Client: My target is the DUF1059 domain-containing protein: MTTEQQRDEGRTAVQVACDTEVSGCVFLMRTEADDKDRLLEITRDHVSEQHGKEYSLEEIEEQHMTDVEV

My starting nanobody, numbered sequentially, is: QVQLVESGGGLVQAGGSLRLSCAASRRSSSILVMAWFRQAPGKEREFVAKIEFLLDEATYGDSVKGRFTISRDKGKNTVYLQMDSLKPEDTAVYYCAAISPEYYGRRLGPYDYWGQGTQVTVSS

Predicted complex (target, then binder):
Amino acid sequence: MTTEQQRDEGRTAVQVACDTEVSGCVFLMRTEADDKDRLLEITRDHVSEQHGKEYSLEEIEEQHMTDVEV
Amino acid sequence: QVQLVESGGGLVQAGGSLRLSCAASRRSSSILVMAWFRQAPGKEREFVAKIEFLLDEATYGDSVKGRFTISRDKGKNTVYLQMDSLKPEDTAVYYCAAISPEYYGRRLGPYDYWGQGTQVTVSS
Repeated sequence: MTTEQQRDEGRTAVQVACDTEVSGCVFLMRTEADDKDRLLEITRDHVSEQHGKEYSLEEIEEQHMTDVEV
Repeated sequence: QVQLVESGGGLVQAGGSLRLSCAASRRSSSILVMAWFRQAPGKEREFVAKIEFLLDEATYGDSVKGRFTISRDKGKNTVYLQMDSLKPEDTAVYYCAAISPEYYGRRLGPYDYWGQGTQVTVSS
């Protein structure tokens, strides 16, 4: 009971999203905060491969990744 | 909260140019989109331009396409609106607006944050 409910309180996730109306891009990824490195790498690869845009992981983390509460 | 502050408005003759700036006071948090709207007295607010931050892609309202350019500084939450070939009908209060990713997936909804506006007056 207590352990199960603790997983729902104050959980923070990380996310990157495109705005499809502006760019036509449908990319949205949200994952656990401790899985951040995978999010950053997938985002980098997506924007490079699908949009020809090159970002460092640091740029994505600092300017495009958001913490969200779930 | 995000506070948006516009600057760069003024009086200019038709055919002239102005550059508007909008600075967001938000620290390291992400901005998904920043946009410009305008409103002339007695008229409804009109979409002017918007830029999506991840891909730096922009869209424009039909009435300004080809004359206005929206851009931003990389690494900053500041956008610019370069307005060229200005016409008297461009006279309006110009507002900056922003969408934060906290409302991800809500592209159709209202912008979350708005500035106070800057006046642009284009004389004949």

Consultant: The structures and effects I describe are a model's predictions, unverified by experiment.

Client: Does L54N/L55E/T59Y, in CDR2, enhance binding to the target?

Consultant: The starting design has no reliable pose, so I can't say what these residues touch. Binding is predicted to fall. The mutant, which trades two leucines for polar residues, finds no reliable pose either.

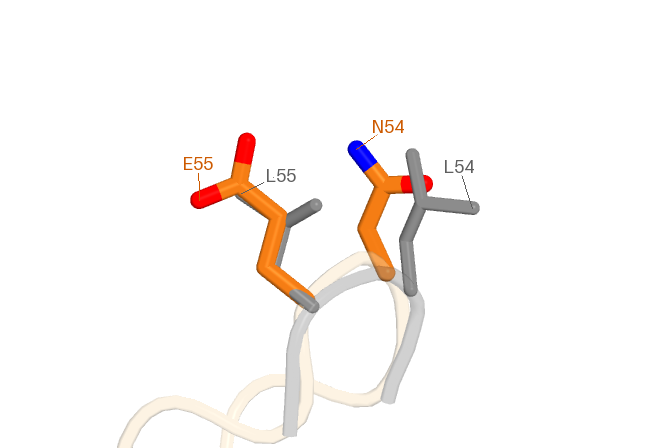
L54N/L55E, with the old binder overlaid on the new pose, old side chains gray and new ones orange; target residues, blue elsewhere, are too distant to draw. These views use one predicted model apiece and draw its polar contacts as dashes; some don't hold up in repeat predictions, and the text doesn't count them.

Client: Would ordering L32I/E52N/G105Y, one mutation in each CDR, give me a better binder?

Consultant: Again there are no starting contacts to go on, and I expect a worse binder. Its placement stays uncertain, leaving the result unexplained.

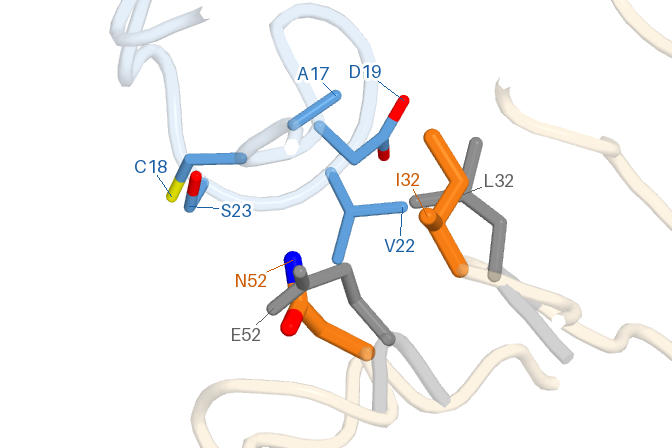
E52N and L32I, with target A17, C18, D19, V22 and S23.

Client: Should I expect L54V/L55I to boost binding?

Consultant: No, expect a decline. Both CDR2 positions stay hydrophobic but branch closer to the backbone. With neither design confidently placed, I can't say whether shape is responsible.

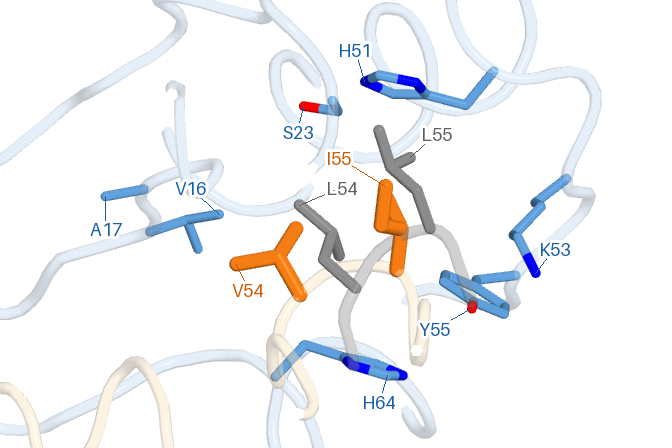
L54V/L55I, with target residues including V16, A17, H51 and H64.

Client: What is your verdict on R26A/S30M in CDR1 plus P110E in CDR3: help, hindrance or neither?

Consultant: A predicted help, and a credible pose emerges. Binder M30 grazes target T66, while A26 and E110 make no lasting contact, so the contacts explain little. This mutant becomes the parent sequence.

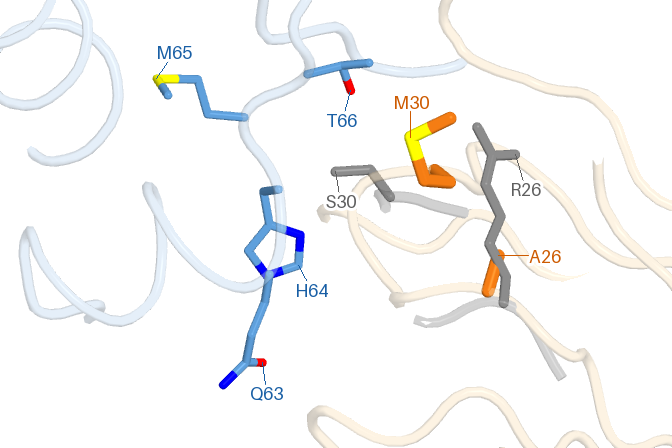
S30M and R26A, with target Q63, H64, M65 and T66.

Client: Neither R27 in CDR1 nor L108 in CDR3 steadily touches the target. Would R27S/L108M strengthen the grip?

Consultant: No, predicted binding stays roughly where it was. The replacements make no steady contact either, which probably explains the indifference. The parent sequence stays.

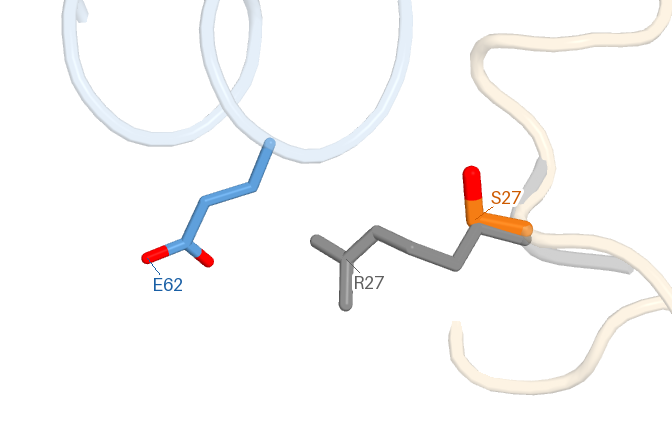
R27S, with target E62.

Client: Binder S28 hydrogen-bonds to the backbone of target Q63, and binder L55 rests against target C18, C25, V47 and H51. Rate S28G/L55F as positive, negative or null for affinity.

Consultant: Strongly negative, most likely. The pose becomes unreliable. Glycine has no hydroxyl for hydrogen bonding, and phenylalanine may be too bulky for leucine's niche; either could be responsible.

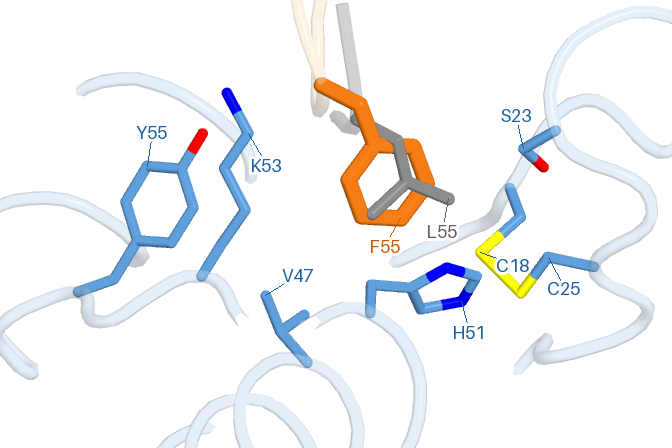
L55F, with target residues including C18, C25, V47 and H51.

Client: E52 in CDR2 lies against target D19 and V22, and E102 in CDR3 brushes target V68. Does E52Y/E102M enhance binding?

Consultant: No, predicted binding drops sharply, and no convincing pose remains. An aromatic ring at binder position 52 may crowd that surface, though two negative charges also disappear.

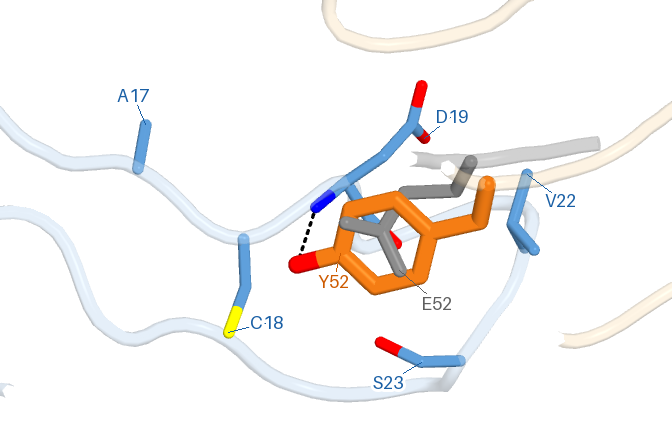
E52Y, with target A17, C18, D19, V22 and S23.

Client: V33 in CDR1 touches target D19, while G105 in CDR3 has no steady partner. Would ordering V33P/G105Y get me a better binder?

Consultant: Yes, a much better one is predicted. Binder P33 loses that contact, but Y105 settles against target L28, plausibly covering a hydrophobic surface. The pose shifts: binder S28 and S29 release target Q63, S29 hydrogen-bonds to target D67, including backbone to backbone, and binder I31 meets target H64. G105Y appeared in an earlier unfavorable mutant, so context matters and I can't credit it alone. This is the new parent sequence.

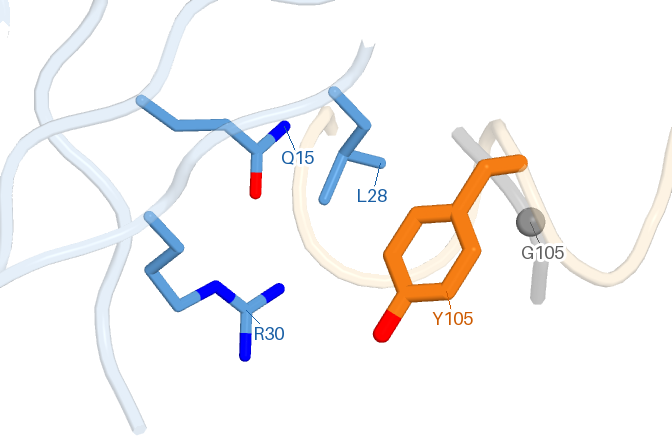
G105Y, with target Q15, L28 and R30.

Client: Binder L54 nestles among target A17, C18, F27, T43, V47 and H64, and binder Y105 covers target L28. Should I expect a boost from L54F/Y105L?

Consultant: No, expect a steep decline. Binder F54 reaches target V16 and H46 but leaves A17 and F27, and neighboring binder L55 loses target C18 and V47. Binder L105 only skims target T20. The larger ring may disturb the pocket, and the L28 contact is gone too.

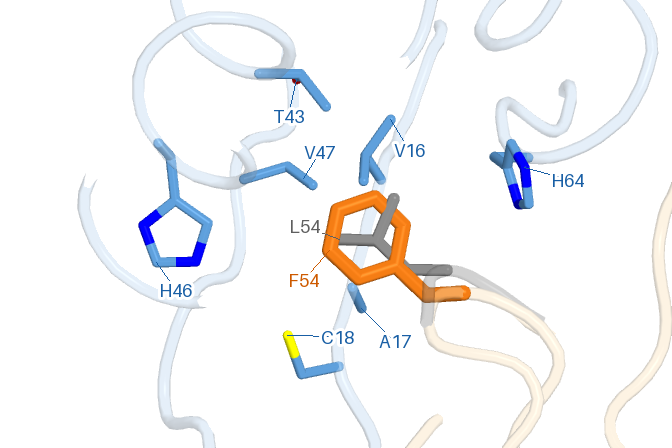
L54F, with target residues including V16, T43, H46 and V47.

Client: In CDR2, K50 forms salt bridges with target D19 and E21 and touches V22, which binder A58 also grazes. Your verdict on K50N/A58V?

Consultant: A major hindrance, by prediction. Binder N50 only brushes target D19 and V22, V58 makes no steady contact, and binder I31 loses its packing. A short, neutral asparagine cannot replace lysine's charge at this acidic patch, which seems the likeliest cause.

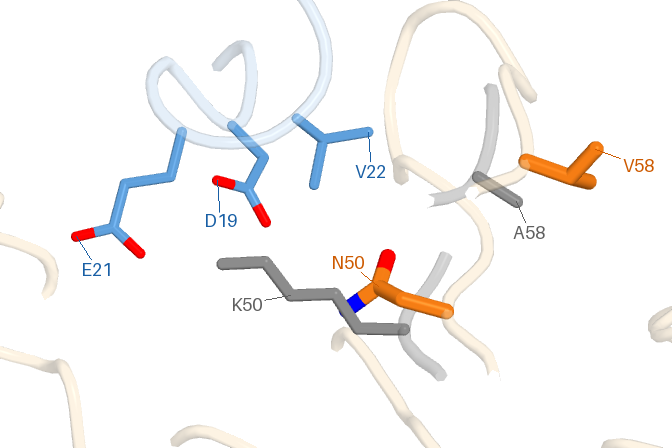
K50N/A58V, with target D19, E21 and V22.

Client: Binder I31 leans on target H64 and T66, and binder L55 on target C18, V47, H51 and K53. Would I31V/L55D strengthen the grip?

Consultant: No, the modelled grip is far weaker, with no dependable pose. Aspartate would put a charge against a partly hydrophobic surface, and valine offers less packing.

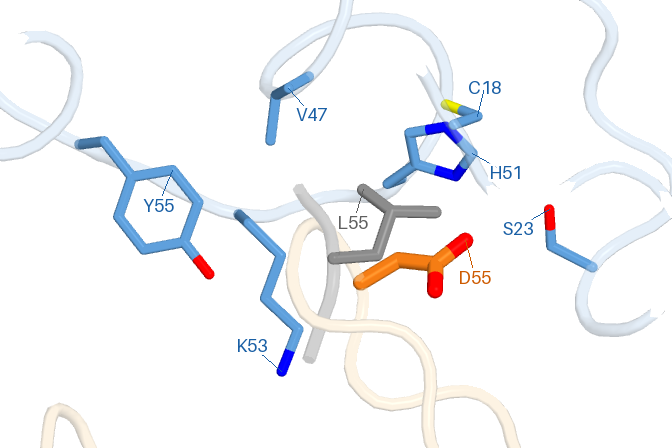
L55D, with target residues including C18, V47, H51 and K53.

Client: Rate I31T/L55F/L108I for affinity. It alters those same two contacts, plus binder L108, which now touches target E21.

Consultant: Very negative, most likely. Again the pose dissolves. Phenylalanine at binder position 55 is a recurring suspect, but a smaller, polar threonine at 31 could also loosen the packing.

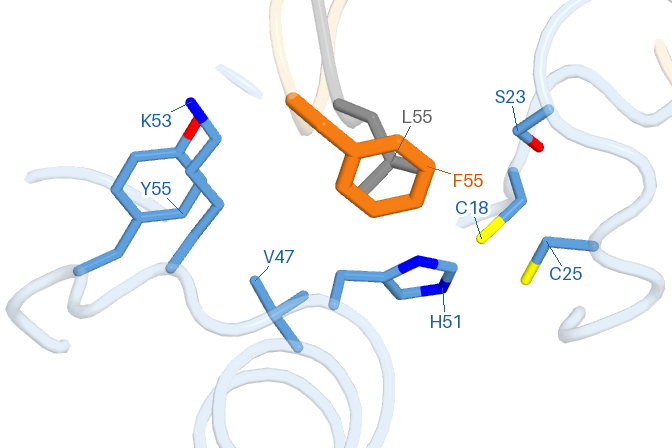
L55F, with target residues including C18, C25, V47 and H51.

Client: Binder A58 grazes target V22, while Y104 in CDR3 lies against target D19 and hydrogen-bonds to it. Does A58V/Y104D enhance binding?

Consultant: No, it is predicted to reduce binding. Binder V58 still grazes target V22, but D104 loses contact, and binder F53 slips off target T66. Aspartate probably suits an acidic neighbor poorly, lacking tyrosine's reach and hydrogen-bond donor.

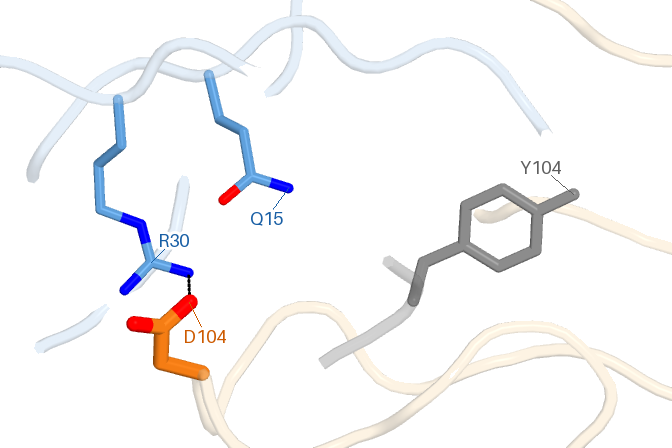
Y104D, with target Q15 and R30, the old binder overlaid on the new pose.

Client: Binder M30 lightly touches target T66 and D67, and L55 still occupies its niche by target V47. Would ordering M30G/L55F be an upgrade?

Consultant: No, I expect a far worse binder, with no trustworthy pose. All three mutants carrying L55F lose their pose, which suggests a poor fit, although it never appears alone.

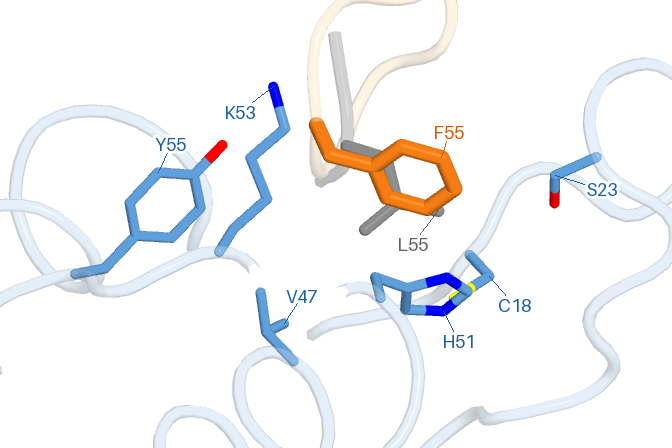
L55F, with target residues including C18, V47, H51 and K53.

Client: Binder M30 makes only those light contacts, and F53 in CDR2 sits against target H64 and T66. Should I expect M30F/F53Y to boost binding?

Consultant: Yes, a boost is likely. Binder F30 spreads across target D67, V68 and E69. Binder Y53 keeps the old contacts and adds a hydrogen bond to the backbone of target A17, though L54 loses target C18. The broad ring and the added hydroxyl may both contribute. This becomes the parent sequence.

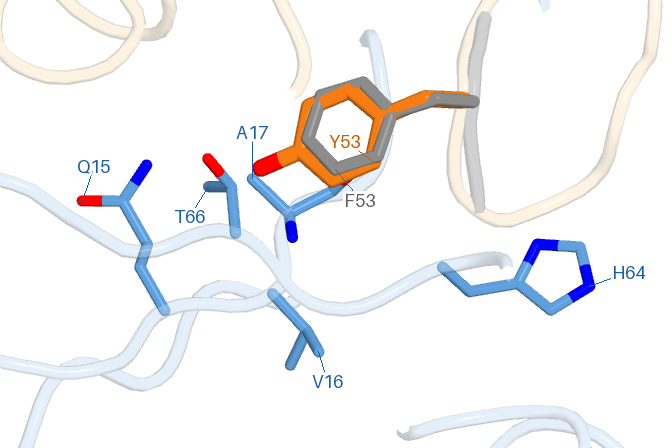
F53Y, with target Q15, V16, A17, H64 and T66.

Client: What is your verdict on Y53F/L55I/A58D? These binder residues currently make that A17 bond, fill the V47 niche and graze V22 on the target, respectively.

Consultant: A large predicted hindrance. Binder F53 keeps only packing with target H64, I55 loses target C18 and V47, and D58 still grazes target V22. CDR1 also loses bonds to target D67 and E69. The missing hydroxyl and isoleucine's different branching may both unseat the loops.

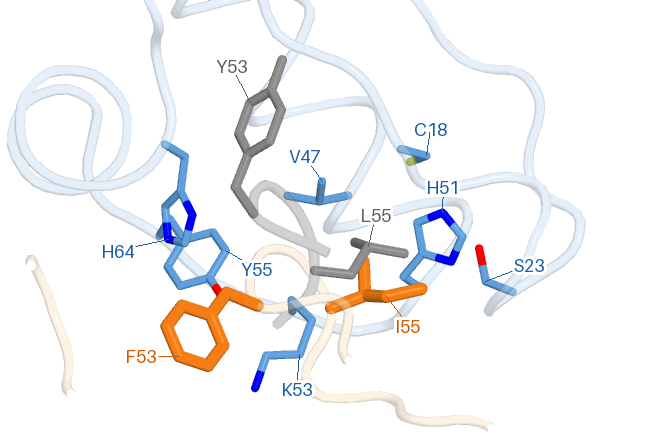
L55I and Y53F, with target residues including C18, V47, H51 and H64.

Client: Binder R27 now forms a salt bridge with target E69, binder F30 covers target D67 to E69, and binder D56 brushes target H64. Would R27S/F30Y/D56T strengthen the grip?

Consultant: No, it should weaken considerably. Binder S27 loses the bridge, Y30 retains only target D67, and T56 skims target K53 and Y55. Binder S29 and Y53 lose hydrogen bonds too. R27S seemed harmless in a mutant made before the bridge existed, so its cost may depend on the pose.

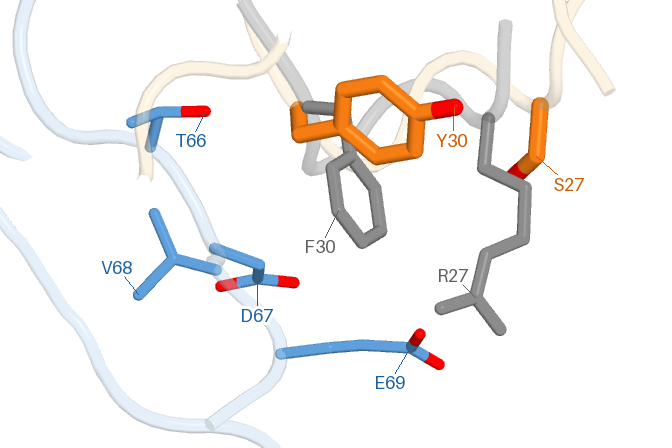
F30Y and R27S, with target T66, D67, V68 and E69.

Client: Binder L54 fills the pocket by target F27, T43 and V47, with L55 alongside against target C18 and H51. Rate L54V/L55R for affinity.

Consultant: Heavily negative, most likely, with no reliable pose. Valine may underfill the pocket, while arginine brings a long, charged chain near target K53.

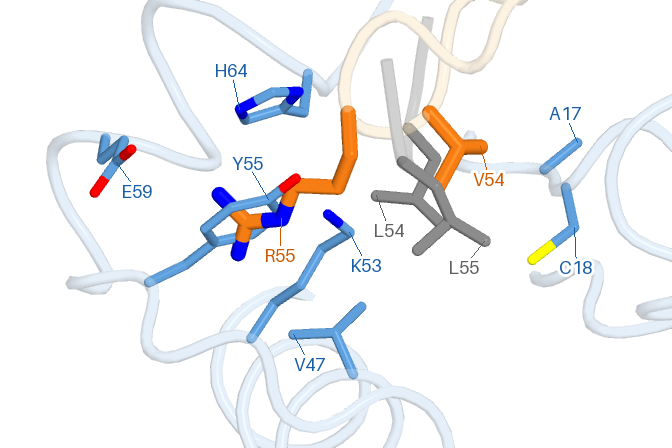
L54V/L55R, overlaid on the parent's pose, with target residues including A17, V47, K53 and H64.

Client: Which design comes out best, and what does this target want?

Consultant: The best carries R26A/S30F/V33P/F53Y/G105Y/P110E, with a confident modelled interface and far better predicted binding than the start: QVQLVESGGGLVQAGGSLRLSCAASARSSFILPMAWFRQAPGKEREFVAKIEYLLDEATYGDSVKGRFTISRDKGKNTVYLQMDSLKPEDTAVYYCAAISPEYYYRRLGEYDYWGQGTQVTVSS

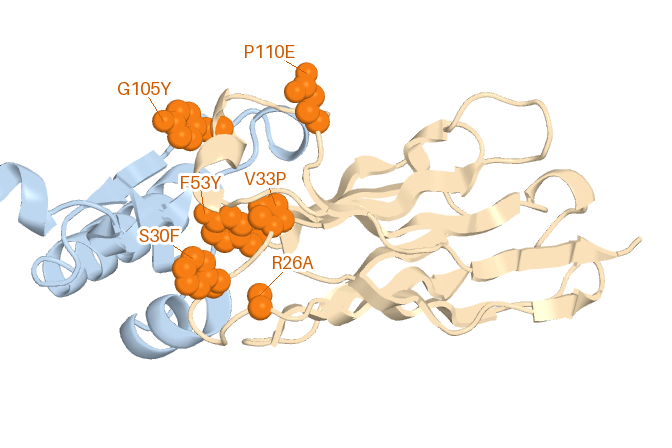
The final complex, target pale blue and binder pale orange, with side chains changed from the start as orange spheres.

Consultant: The predictions favor leucines at binder positions 54 and 55, against the target's largely hydrophobic surface around C18, F27 and V47. Beside them, they favor binder Y53 bonding to target A17's backbone, and K50 pairing with target D19 and E21, with E52 alongside.

In CDR1, they favor R27 for target E69, S29 for hydrogen bonds to target D67, and hydrophobic F30 and I31 along the target's T66 to E69 strand. In CDR3, tyrosines at 104 and 105 suit target D19 and L28.

They argue against charged, aromatic or beta-branched replacements for the two leucines, removing K50's charge, and making position 104 acidic. Because every mutant combines mutations, each single-position preference remains an inference.